# Shaping a Miniprotein Against a Rhodanese Domain

A cysteine sits at the foot of a short loop, and the loop runs into a helix that begins with a lysine and an arginine. This is the centre of the site on our target, a rhodanese domain-containing protein from Macrostomum lignano. The binder is a helical miniprotein of 92 residues.

Target sequence: MAKPVSYDEVVKMLKTNSGCLLDVRTQEELDTHGRYPKYIHVPHSEVAEAMQLPDSKFKARYHGDKPKAGDQIITSCMAGKRAGMAADALAKLNFTNVGVYSGSFSDWKSQQADPAKAYKD

Starting binder: MGYQERVFKALGLSEEEQADIKRLFDQPLGADAKKVFDEAARIVRKIARNNPLSRRQRFALLEFITDGLIDLLGSPKLVEGARRRRERILFR

In silico complex, binder last:
């Protein structure tokens, strides 16, 4: 349904400041596994409600500007499942430019690690 | 190529093994954690038995499965508590 996007596409969006990376993990996951350089955090269970809030209430709760229906949004979670569900919820709310970072934070952290990262003795 | 496909290729998983992992992760949110962990252990044991995985590949499989289970179950603490079982299978 929503278009899958790659690590390189996420990097491009972040570098050009051209869209919103919507991280739908739990707060515990952010605290435990790390964060993107720039993102809006809306836990998966809150996405549908959050995107229907008035702009000022969204900003107060989530500390970023609510995306407009035509804005580029890339959803992300730990491994892609919740990100896909979040993208489906956004489509139902008439957001028209939604991609899913299918590898999500699992892929992101693997790409930040040195390609030679290994379990050394 | 997407991340999951890269992992499957890097580990040399058969089509059956790939399907097992996909089926495990396709369960609805709120799936029974004990059943999920039992199935994950079964899959990891099968993969380890069928594939001569390097140490690097064994850690990659462990991390990949763990991350997918976190996504499915929504609780890093719960999934981390079950990680040792898969570790013992992979690093006996």
């Amino acid at each position: 349904m929503a278009k899958p996007v790659s690590y390189d596409e996420v990097v491009k969006m972040l570098k050009t400041n051209s869209g919103c990376l919507l991280d739908v993990r739990t707060q515990e996951e952010l605290d435990t596994h790390g964060r993107y350089p720039k993102y809006i955090h809306v836990p998966h269970s809150e996405v549908a409600e959050a995107m229907q809030l008035p702009d000022s209430k969204f900003k107060a709760r989530y500390h970023g500007d609510k995306p407009k229906a035509g804005d580029q949004i890339i959803t992300s979670c730990m491994a892609g499942k919740r990100a896909g569900m979040a993208a489906d919820a956004l489509a139902k709310l008439n957001f028209t430019n939604v991609g899913v970072y299918s590898g999500s934070f699992s892929d992101w952290k693997s790409q930040q690690a040195d390609p030679a990262k290994a379990y050394k003795d | 190529m997407g991340y999951q496909e890269r992992v499957f290729k890097a580990l040399g998983l058969s089509e059956e093994e790939q399907a097992d992992i996909k089926r495990l992760f396709d369960q609805p949110l709120g799936a029974d954690a004990k059943k999920v962990f039992d199935e994950a252990a079964r899959i990891v044991r099968k993969i380890a038995r069928n594939n001569p995985l390097s140490r690097r590949q064994r850690f990659a499989l462990l991390e990949f499965i763990t991350d997918g289970l976190i996504d499915l179950l929504g609780s890093p603490k719960l999934v981390e508590g079950a990680r040792r079982r898969r570790e013992r299978i992979l690093f006996r």

Every structure and effect described here is a computed prediction, judged at the interface, and none has been measured. Each mutant is made from the incumbent, the best design so far, and compared with it.

## The cysteine loop and its neighbours

The first mutant is Ile70→Gln/Asp71→Met, in the binder's fourth helix. On this prediction, the pair would make binding far weaker. In the starting design, Ile70 rests against the target's Glu29 and Met78. Asp71 nestles beside the target's Cys77, hydrogen-bonds to the backbone of Met78, Ala79, Gly80 and Lys81, and forms a salt bridge with Arg82. A run of backbone NH groups next to an arginine is a classic pocket for an anion, which methionine cannot supply. The mutant has no reliable docked position, though the two substitutions cannot be judged separately.

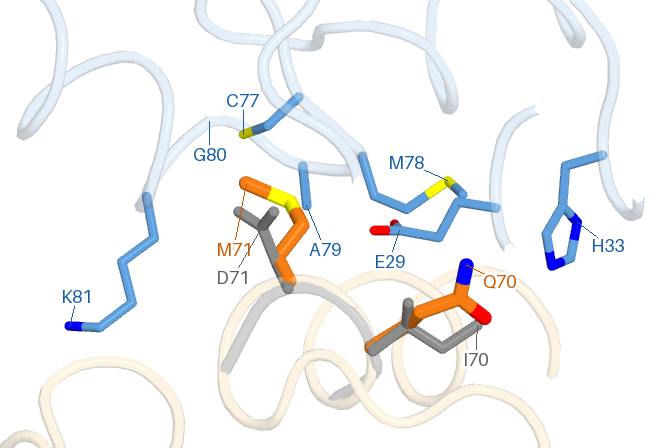
Ile70→Gln/Asp71→Met laid onto the incumbent's pose near the target's Glu29 and Cys77 to Lys81, with old side chains gray, new ones orange and target residues blue. Only one of the repeated predictions is pictured each time, with dashes for its possible hydrogen bonds; the description keeps to bonds found in a majority of the models.

Applied to the incumbent, Arg6→Gln in the first helix is predicted to be about binding-neutral. Arg6 forms a salt bridge with the target's Asp107, whereas glutamine finds no lasting partner. Elsewhere, the binder's Leu29 picks up the target's His44, and its Pro76 picks up Thr32. Either these gains offset the loss or the salt bridge is worth little, as is common for charge pairs exposed to water. Arg6 stays.

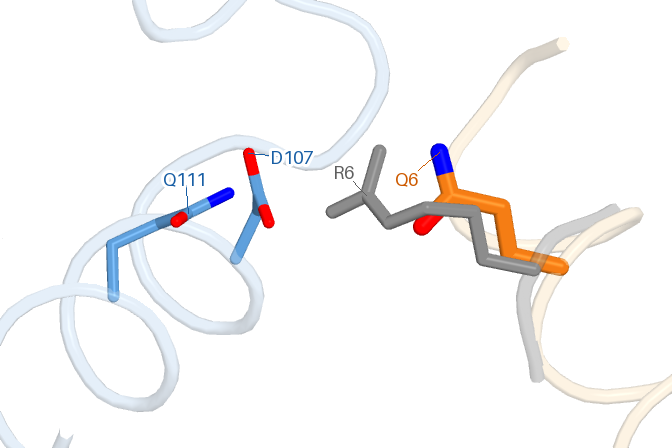
Arg6→Gln beside the target's Asp107 and Gln111.

Scoring Asp71→Trp suggests much poorer binding to the target. The aspartate's backbone hydrogen bonds and its salt bridge with Arg82 give way to a large, uncharged ring, and the binder no longer settles in a dependable orientation. Since this substitution comes alone, it shows that a change at position 71 is enough to upset the modelled complex.

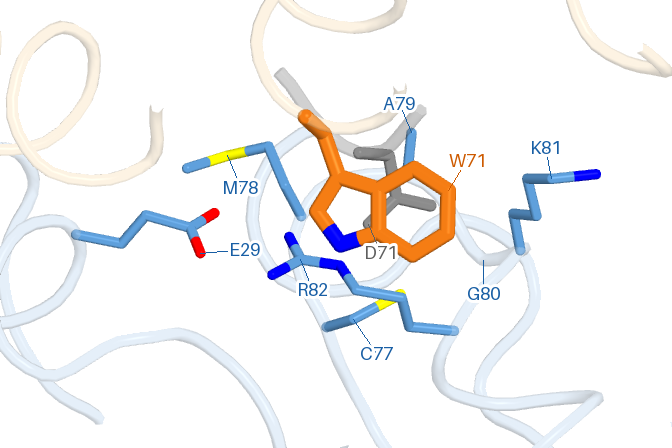
Asp71→Trp laid onto the incumbent's pose, with the target's Glu29 and Cys77 to Arg82.

The short version for Asp71→Phe: likely far worse binding. Phenylalanine is smaller than tryptophan, but it has no polar side-chain atoms to offer the loop, and the docking is again uncertain. Both aromatic results suggest that hydrophobic surface is a poor exchange for a compact carboxylate here.

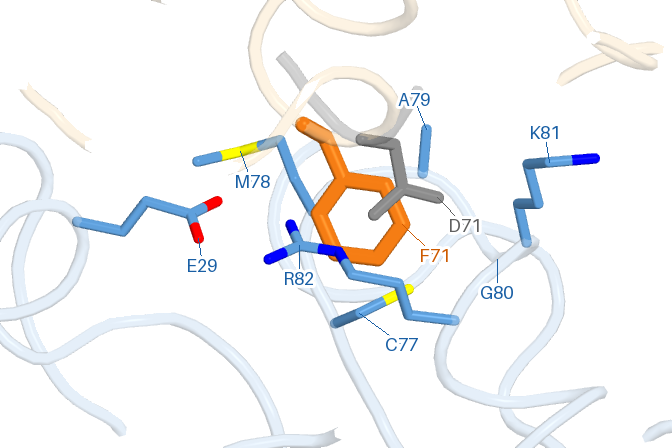
Asp71→Phe laid onto the incumbent's pose, with the target's Glu29 and Cys77 to Arg82.

## Lys81 and the Gly103 patch

Following Phe25→Glu, in the second helix, the binder is expected to bind the target much more weakly. Phe25 hydrogen-bonds to the target's Lys81 through its backbone. Glutamate forms a salt bridge with that lysine, which sounds attractive, but the binder as a whole now sits differently. The ring may help hold the binder in shape, and a new charge pair seems not to make up for the altered fit.

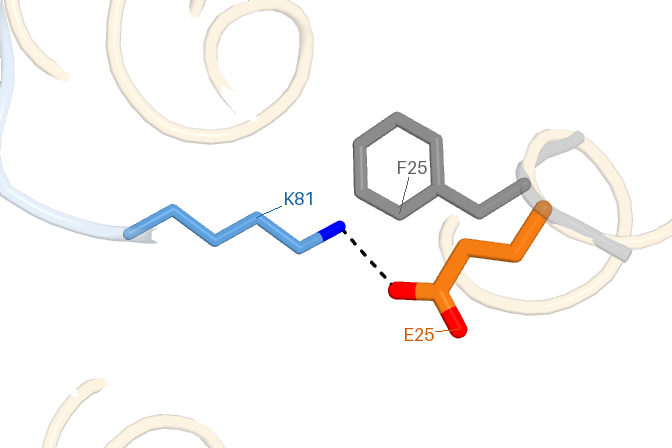
Phe25→Glu near the target's Lys81, with the old binder laid onto the new pose.

On this prediction, Tyr3→Phe would make binding stronger. Tyr3, in the first helix, lies against the target's Gly103, Ser106 and Asp107. Phenylalanine keeps those contacts and also reaches Ser110. Glycine's lack of a side chain lets a flat ring approach closely, while the tyrosine hydroxyl makes no hydrogen bond to the target. Removing it plausibly spares the cost of drawing a polar group out of water. This mutant becomes the incumbent.

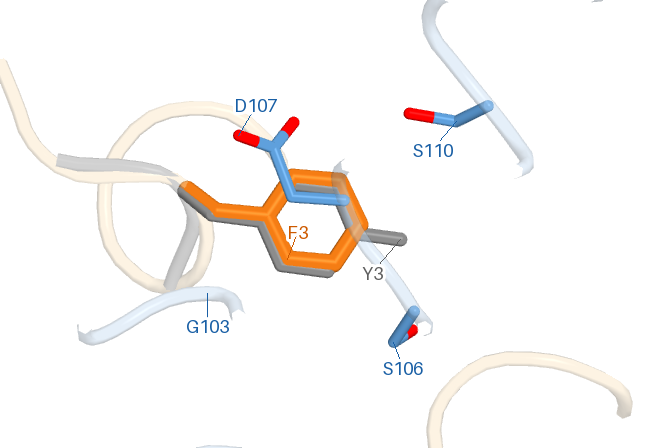
Tyr3→Phe against the target's Gly103, Ser106, Asp107 and Ser110.

Applied to the new incumbent, Phe3→Trp/Asp71→Arg strongly disfavors binding in the model. No trustworthy complex emerges, so neither Phe3's packing nor Asp71's hydrogen bonds have a clear successor. Arginine brings a long, positive side chain to a pocket bordered by the target's Lys81 and Arg82, which could explain the whole effect. We therefore learn little about tryptophan at position 3.

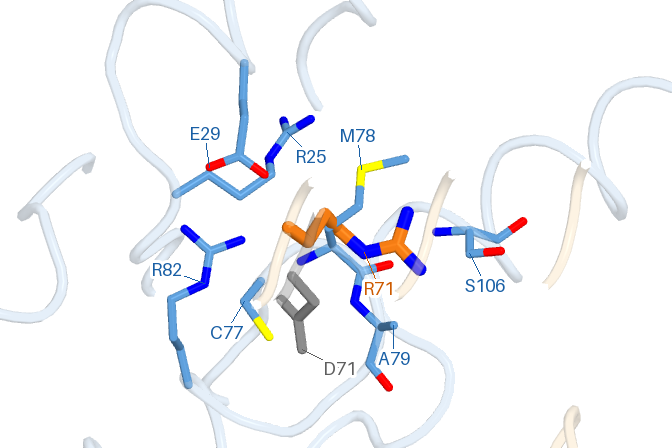
Asp71→Arg laid onto the incumbent's pose, with the target's Arg25, Glu29, Cys77 to Ala79, Arg82 and Ser106.

## The fourth helix and the binder's loops

Scoring Arg58→Lys/Thr66→Ser suggests better binding to the target. Both positions lie in the fourth helix, and neither holds a steady contact with the target before or after. The one gain is that Asp71 packs against the target's Cys77, as it does in the starting design. A small adjustment of the helix is conceivable, but the contacts do not really explain the result or single out either substitution. Both are carried forward alongside Phe3.

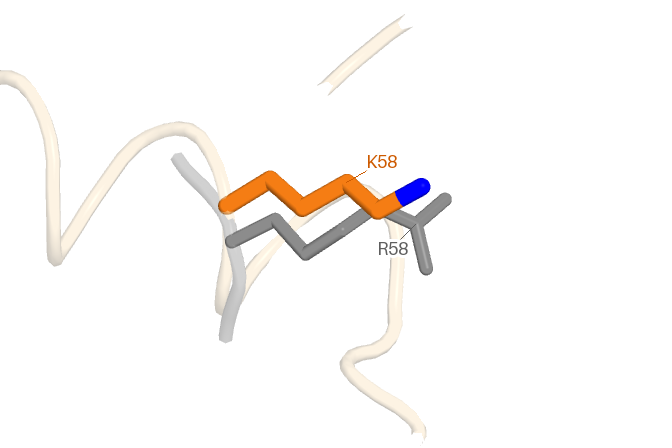
Arg58→Lys, with no target residue near enough to be drawn.

The short version for Gln27→His: binding is likely to be much worse. Gln27 lies in the loop after the second helix and hydrogen-bonds to the target's Lys81 through its backbone. Histidine has the same backbone atoms, yet the mutant cannot be placed with confidence. The contacts leave this unexplained, although the side chain might influence the shape of the loop.

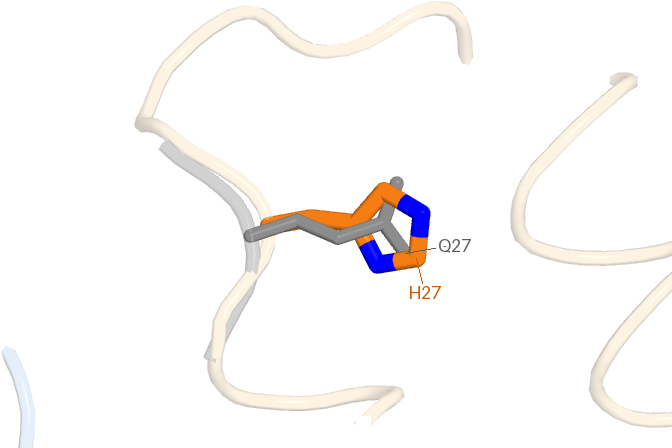
Gln27→His laid onto the incumbent's pose, with no target residue near enough to be drawn.

Following Leu29→Ala/Lys77→Pro, the binder is predicted to hold the target far more weakly. Its Leu29, in the same loop as Gln27, leans on the target's Lys81, Arg82 and Met85, whose side chains all offer nonpolar surface. Its Lys77, in the fifth helix, makes a backbone hydrogen bond with the target's Glu28. Alanine has little bulk for packing, and proline has no backbone NH to donate. Either change could account for the mutant's lack of a settled position.

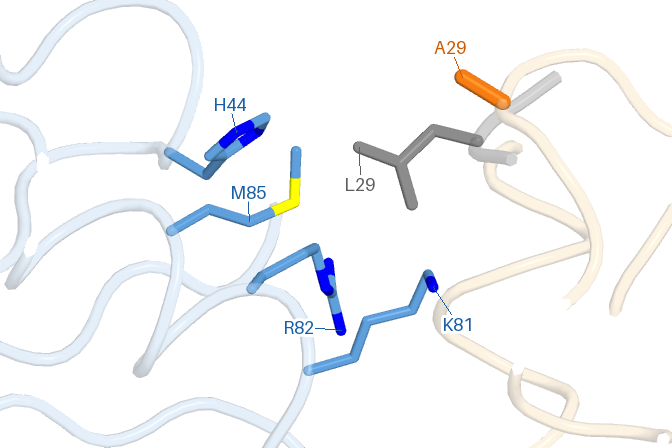
Leu29→Ala laid onto the incumbent's pose, with the target's His44, Lys81, Arg82 and Met85.

## Around Lys81 and Ser106

On this prediction, Asp26→Leu would weaken binding greatly. Asp26, in the second helix, only grazes the target's Lys81, yet with leucine the docking becomes unreliable. So slight a contact does not account for so large an effect. One possibility is that a bulky hydrophobic residue disturbs the end of the helix, between the Phe25 and Gln27 backbones that engage the lysine.

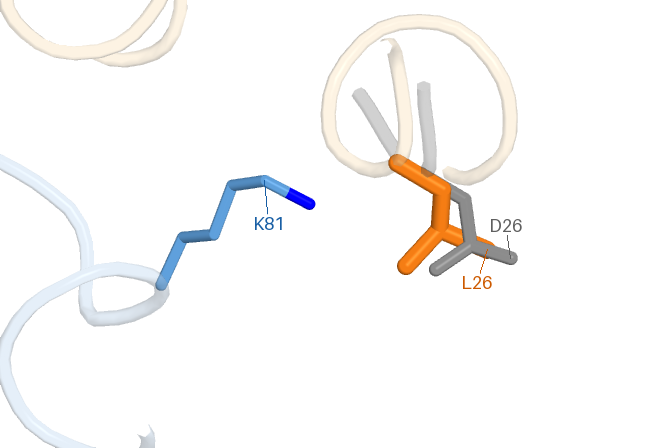
Asp26→Leu laid onto the incumbent's pose, near the target's Lys81.

Applied to the incumbent, Asp67→Ala is expected to disfavor binding. Asp67, one helical turn before Asp71, packs against the target's Met78 and Ser106, hydrogen-bonds to Ser106 and forms a salt bridge with Lys109. Alanine merely brushes Met78, Ala79 and Ser106. The lost polar interactions are the natural explanation. The penalty is milder than for the single substitutions at position 71, which suggests a supporting role for Asp67.

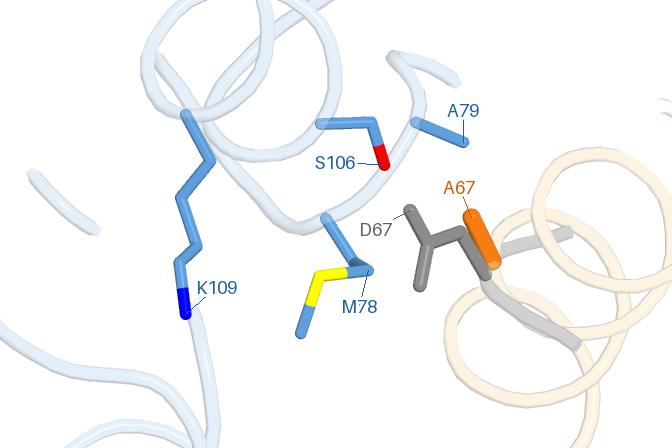
Asp67→Ala beside the target's Met78, Ala79, Ser106 and Lys109.

Scoring Phe25→Ile points to much poorer binding to the target. The backbone hydrogen bond to the target's Lys81 fades to a glancing touch, the binder shifts, and Asp71 loses its hydrogen bond to the backbone of Ala79. With both glutamate and isoleucine moving the binder, hydrophobicity alone seems insufficient at position 25. The size and shape of the phenyl ring probably help keep the contacting residues in register.

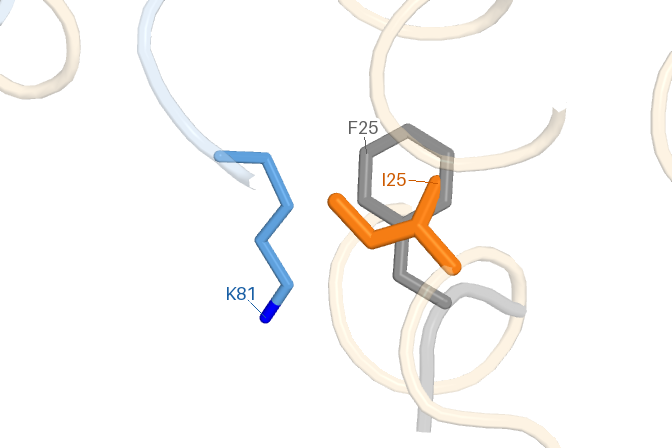
Phe25→Ile near the target's Lys81, with the old binder laid onto the new pose.

The short version for Asp26→Arg/Asp71→Glu: likely a large loss of binding. The mutant has no well-defined binding mode. Arginine puts a positive charge where Asp26 skims the target's Lys81. Glutamate keeps the charge of Asp71 but adds a methylene, which may push the carboxylate out of line with the loop's backbone or nearer the target's like-charged Glu29. Because position 26 has already proved sensitive, the loss cannot be pinned on glutamate.

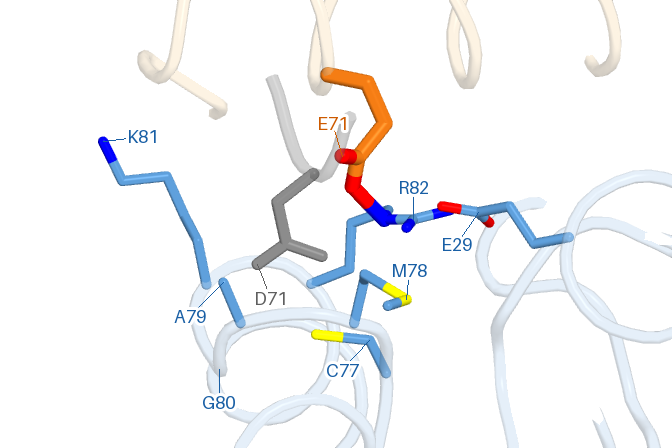
Asp71→Glu with the target's Glu29 and Cys77 to Arg82.

## From Thr26 across the site

Following Leu73→Phe, at the end of the fourth helix, the binder is predicted to bind the target more strongly. Neither side chain has a persistent contact with the target, and the changes appear in the loop that follows. The binder's Gly74 gains a backbone hydrogen bond to the target's Thr26, and its Ser75 gains a hydrogen bond to Glu28. The larger ring may pack within the binder in a way that presents this loop better. Phe73 joins the incumbent.

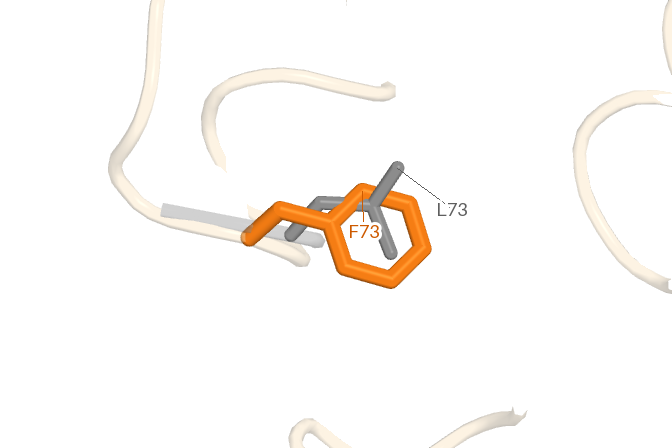
Leu73→Phe, with no target residue near enough to be drawn.

On this prediction, Asp26→Ser would leave binding about the same. Serine grazes the target's Lys81 just as aspartate does, so a negative charge appears unnecessary. Taken with the leucine result, this suggests that position 26 suits a small, polar side chain. The incumbent keeps its aspartate.

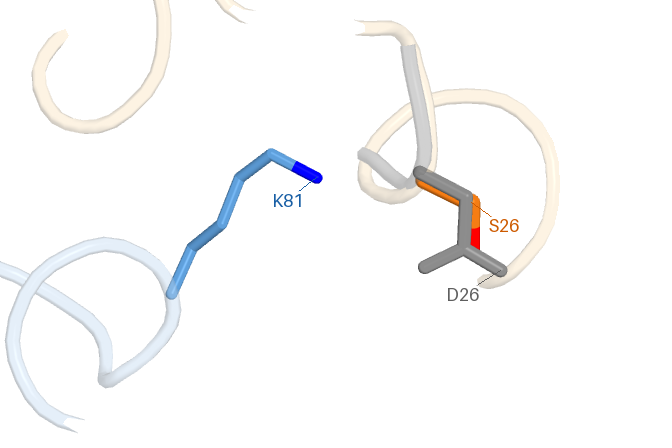
Asp26→Ser near the target's Lys81.

Applied to the incumbent, Ile70→Leu/Asp71→Asn heavily disfavors computed binding. Both substitutions look conservative, but the binder finds no convincing seat. Leucine changes the branching of the side chain that meets the target's Glu29 and Met78. Asparagine is close to aspartate in size, but it cannot form the salt bridge with Arg82 and turns an accepting oxygen into a donating NH2. That fits an anion-seeking pocket, although leucine may share the responsibility.

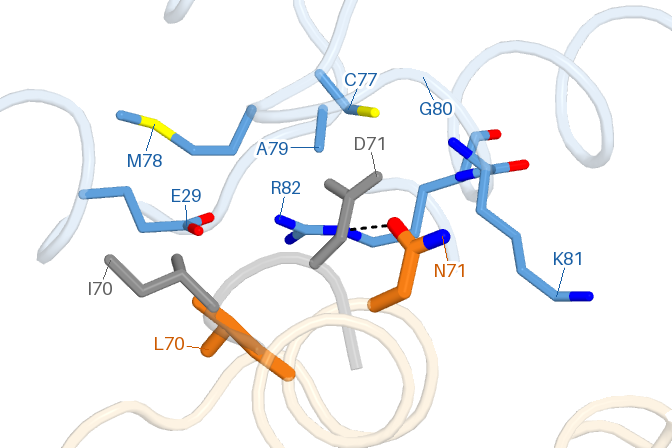
Ile70→Leu/Asp71→Asn with the target's Glu29 and Cys77 to Arg82.

Scoring Phe3→Glu suggests far poorer binding to the target. In the incumbent, Phe3 covers the target's Gly103, Ser106 and Asp107, while the glutamate mutant cannot be docked reliably. Glutamate gives up the flat ring and would bring a negative charge close to Asp107. Together with the tyrosine comparison, this implies that the patch prefers a nonpolar partner.

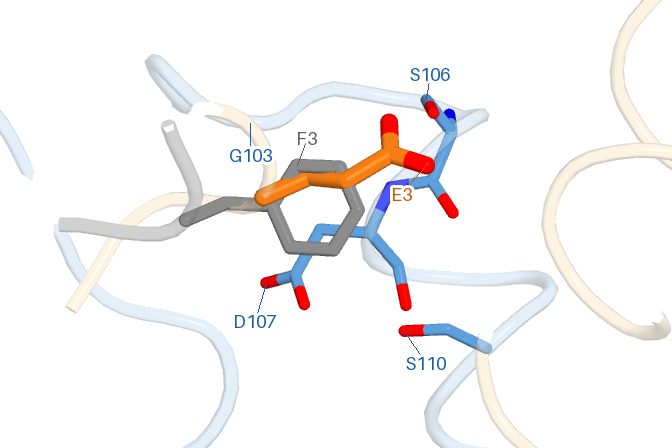
Phe3→Glu laid onto the incumbent's pose, with the target's Gly103, Ser106, Asp107 and Ser110.

## What the target asks of a binder

The best design carries Tyr3→Phe/Arg58→Lys/Thr66→Ser/Leu73→Phe. It is predicted to bind far better than the starting design, and its interface is modelled with confidence.

Final binder: MGFQERVFKALGLSEEEQADIKRLFDQPLGADAKKVFDEAARIVRKIARNNPLSRRQKFALLEFISDGLIDLFGSPKLVEGARRRRERILFR

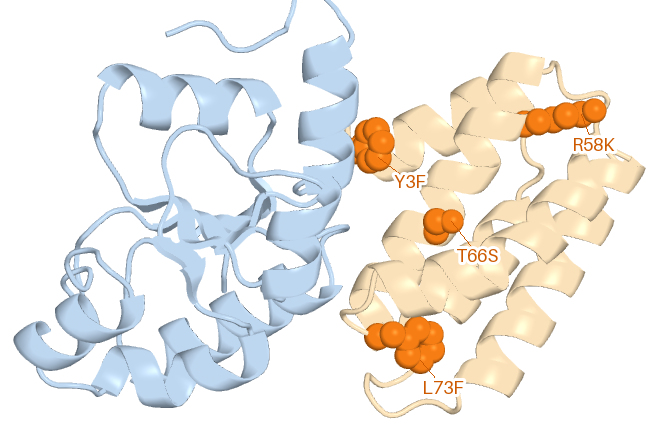
The whole final complex, with the target pale blue, the binder pale orange and the side chains that differ from the start shown as orange spheres.

Above all, the predictions favor aspartate at binder position 71, where it meets the target's backbone from Met78 to Lys81 and pairs with Arg82. Every mutant that replaces it fares far worse, though only the aromatic replacements are tested alone. Asp67 supports it by engaging the target's Ser106 and Lys109, and the binder's Glu63 also pairs with that lysine in the final model.

Around this polar centre, the predictions favor a nonpolar ring at position 3, over the target's Gly103. Near the target's Lys81 they favor keeping Phe25 and Gln27, with a small polar residue between them. The binder's Leu29 and Ile70 pack against the target's Met85 and Met78 respectively and are prudent to keep, although neither is changed on its own. Arg6's salt bridge appears dispensable.

Positions away from direct contact matter too: the models prefer Phe73, which comes with new hydrogen bonds to the target's Thr26 and Glu28, and the pairing of Lys58 with Ser66. They argue against bulky or uncharged replacements for Asp71, a negative charge at position 3, leucine at position 26, and trading Phe25 for a salt bridge that comes with a different fit.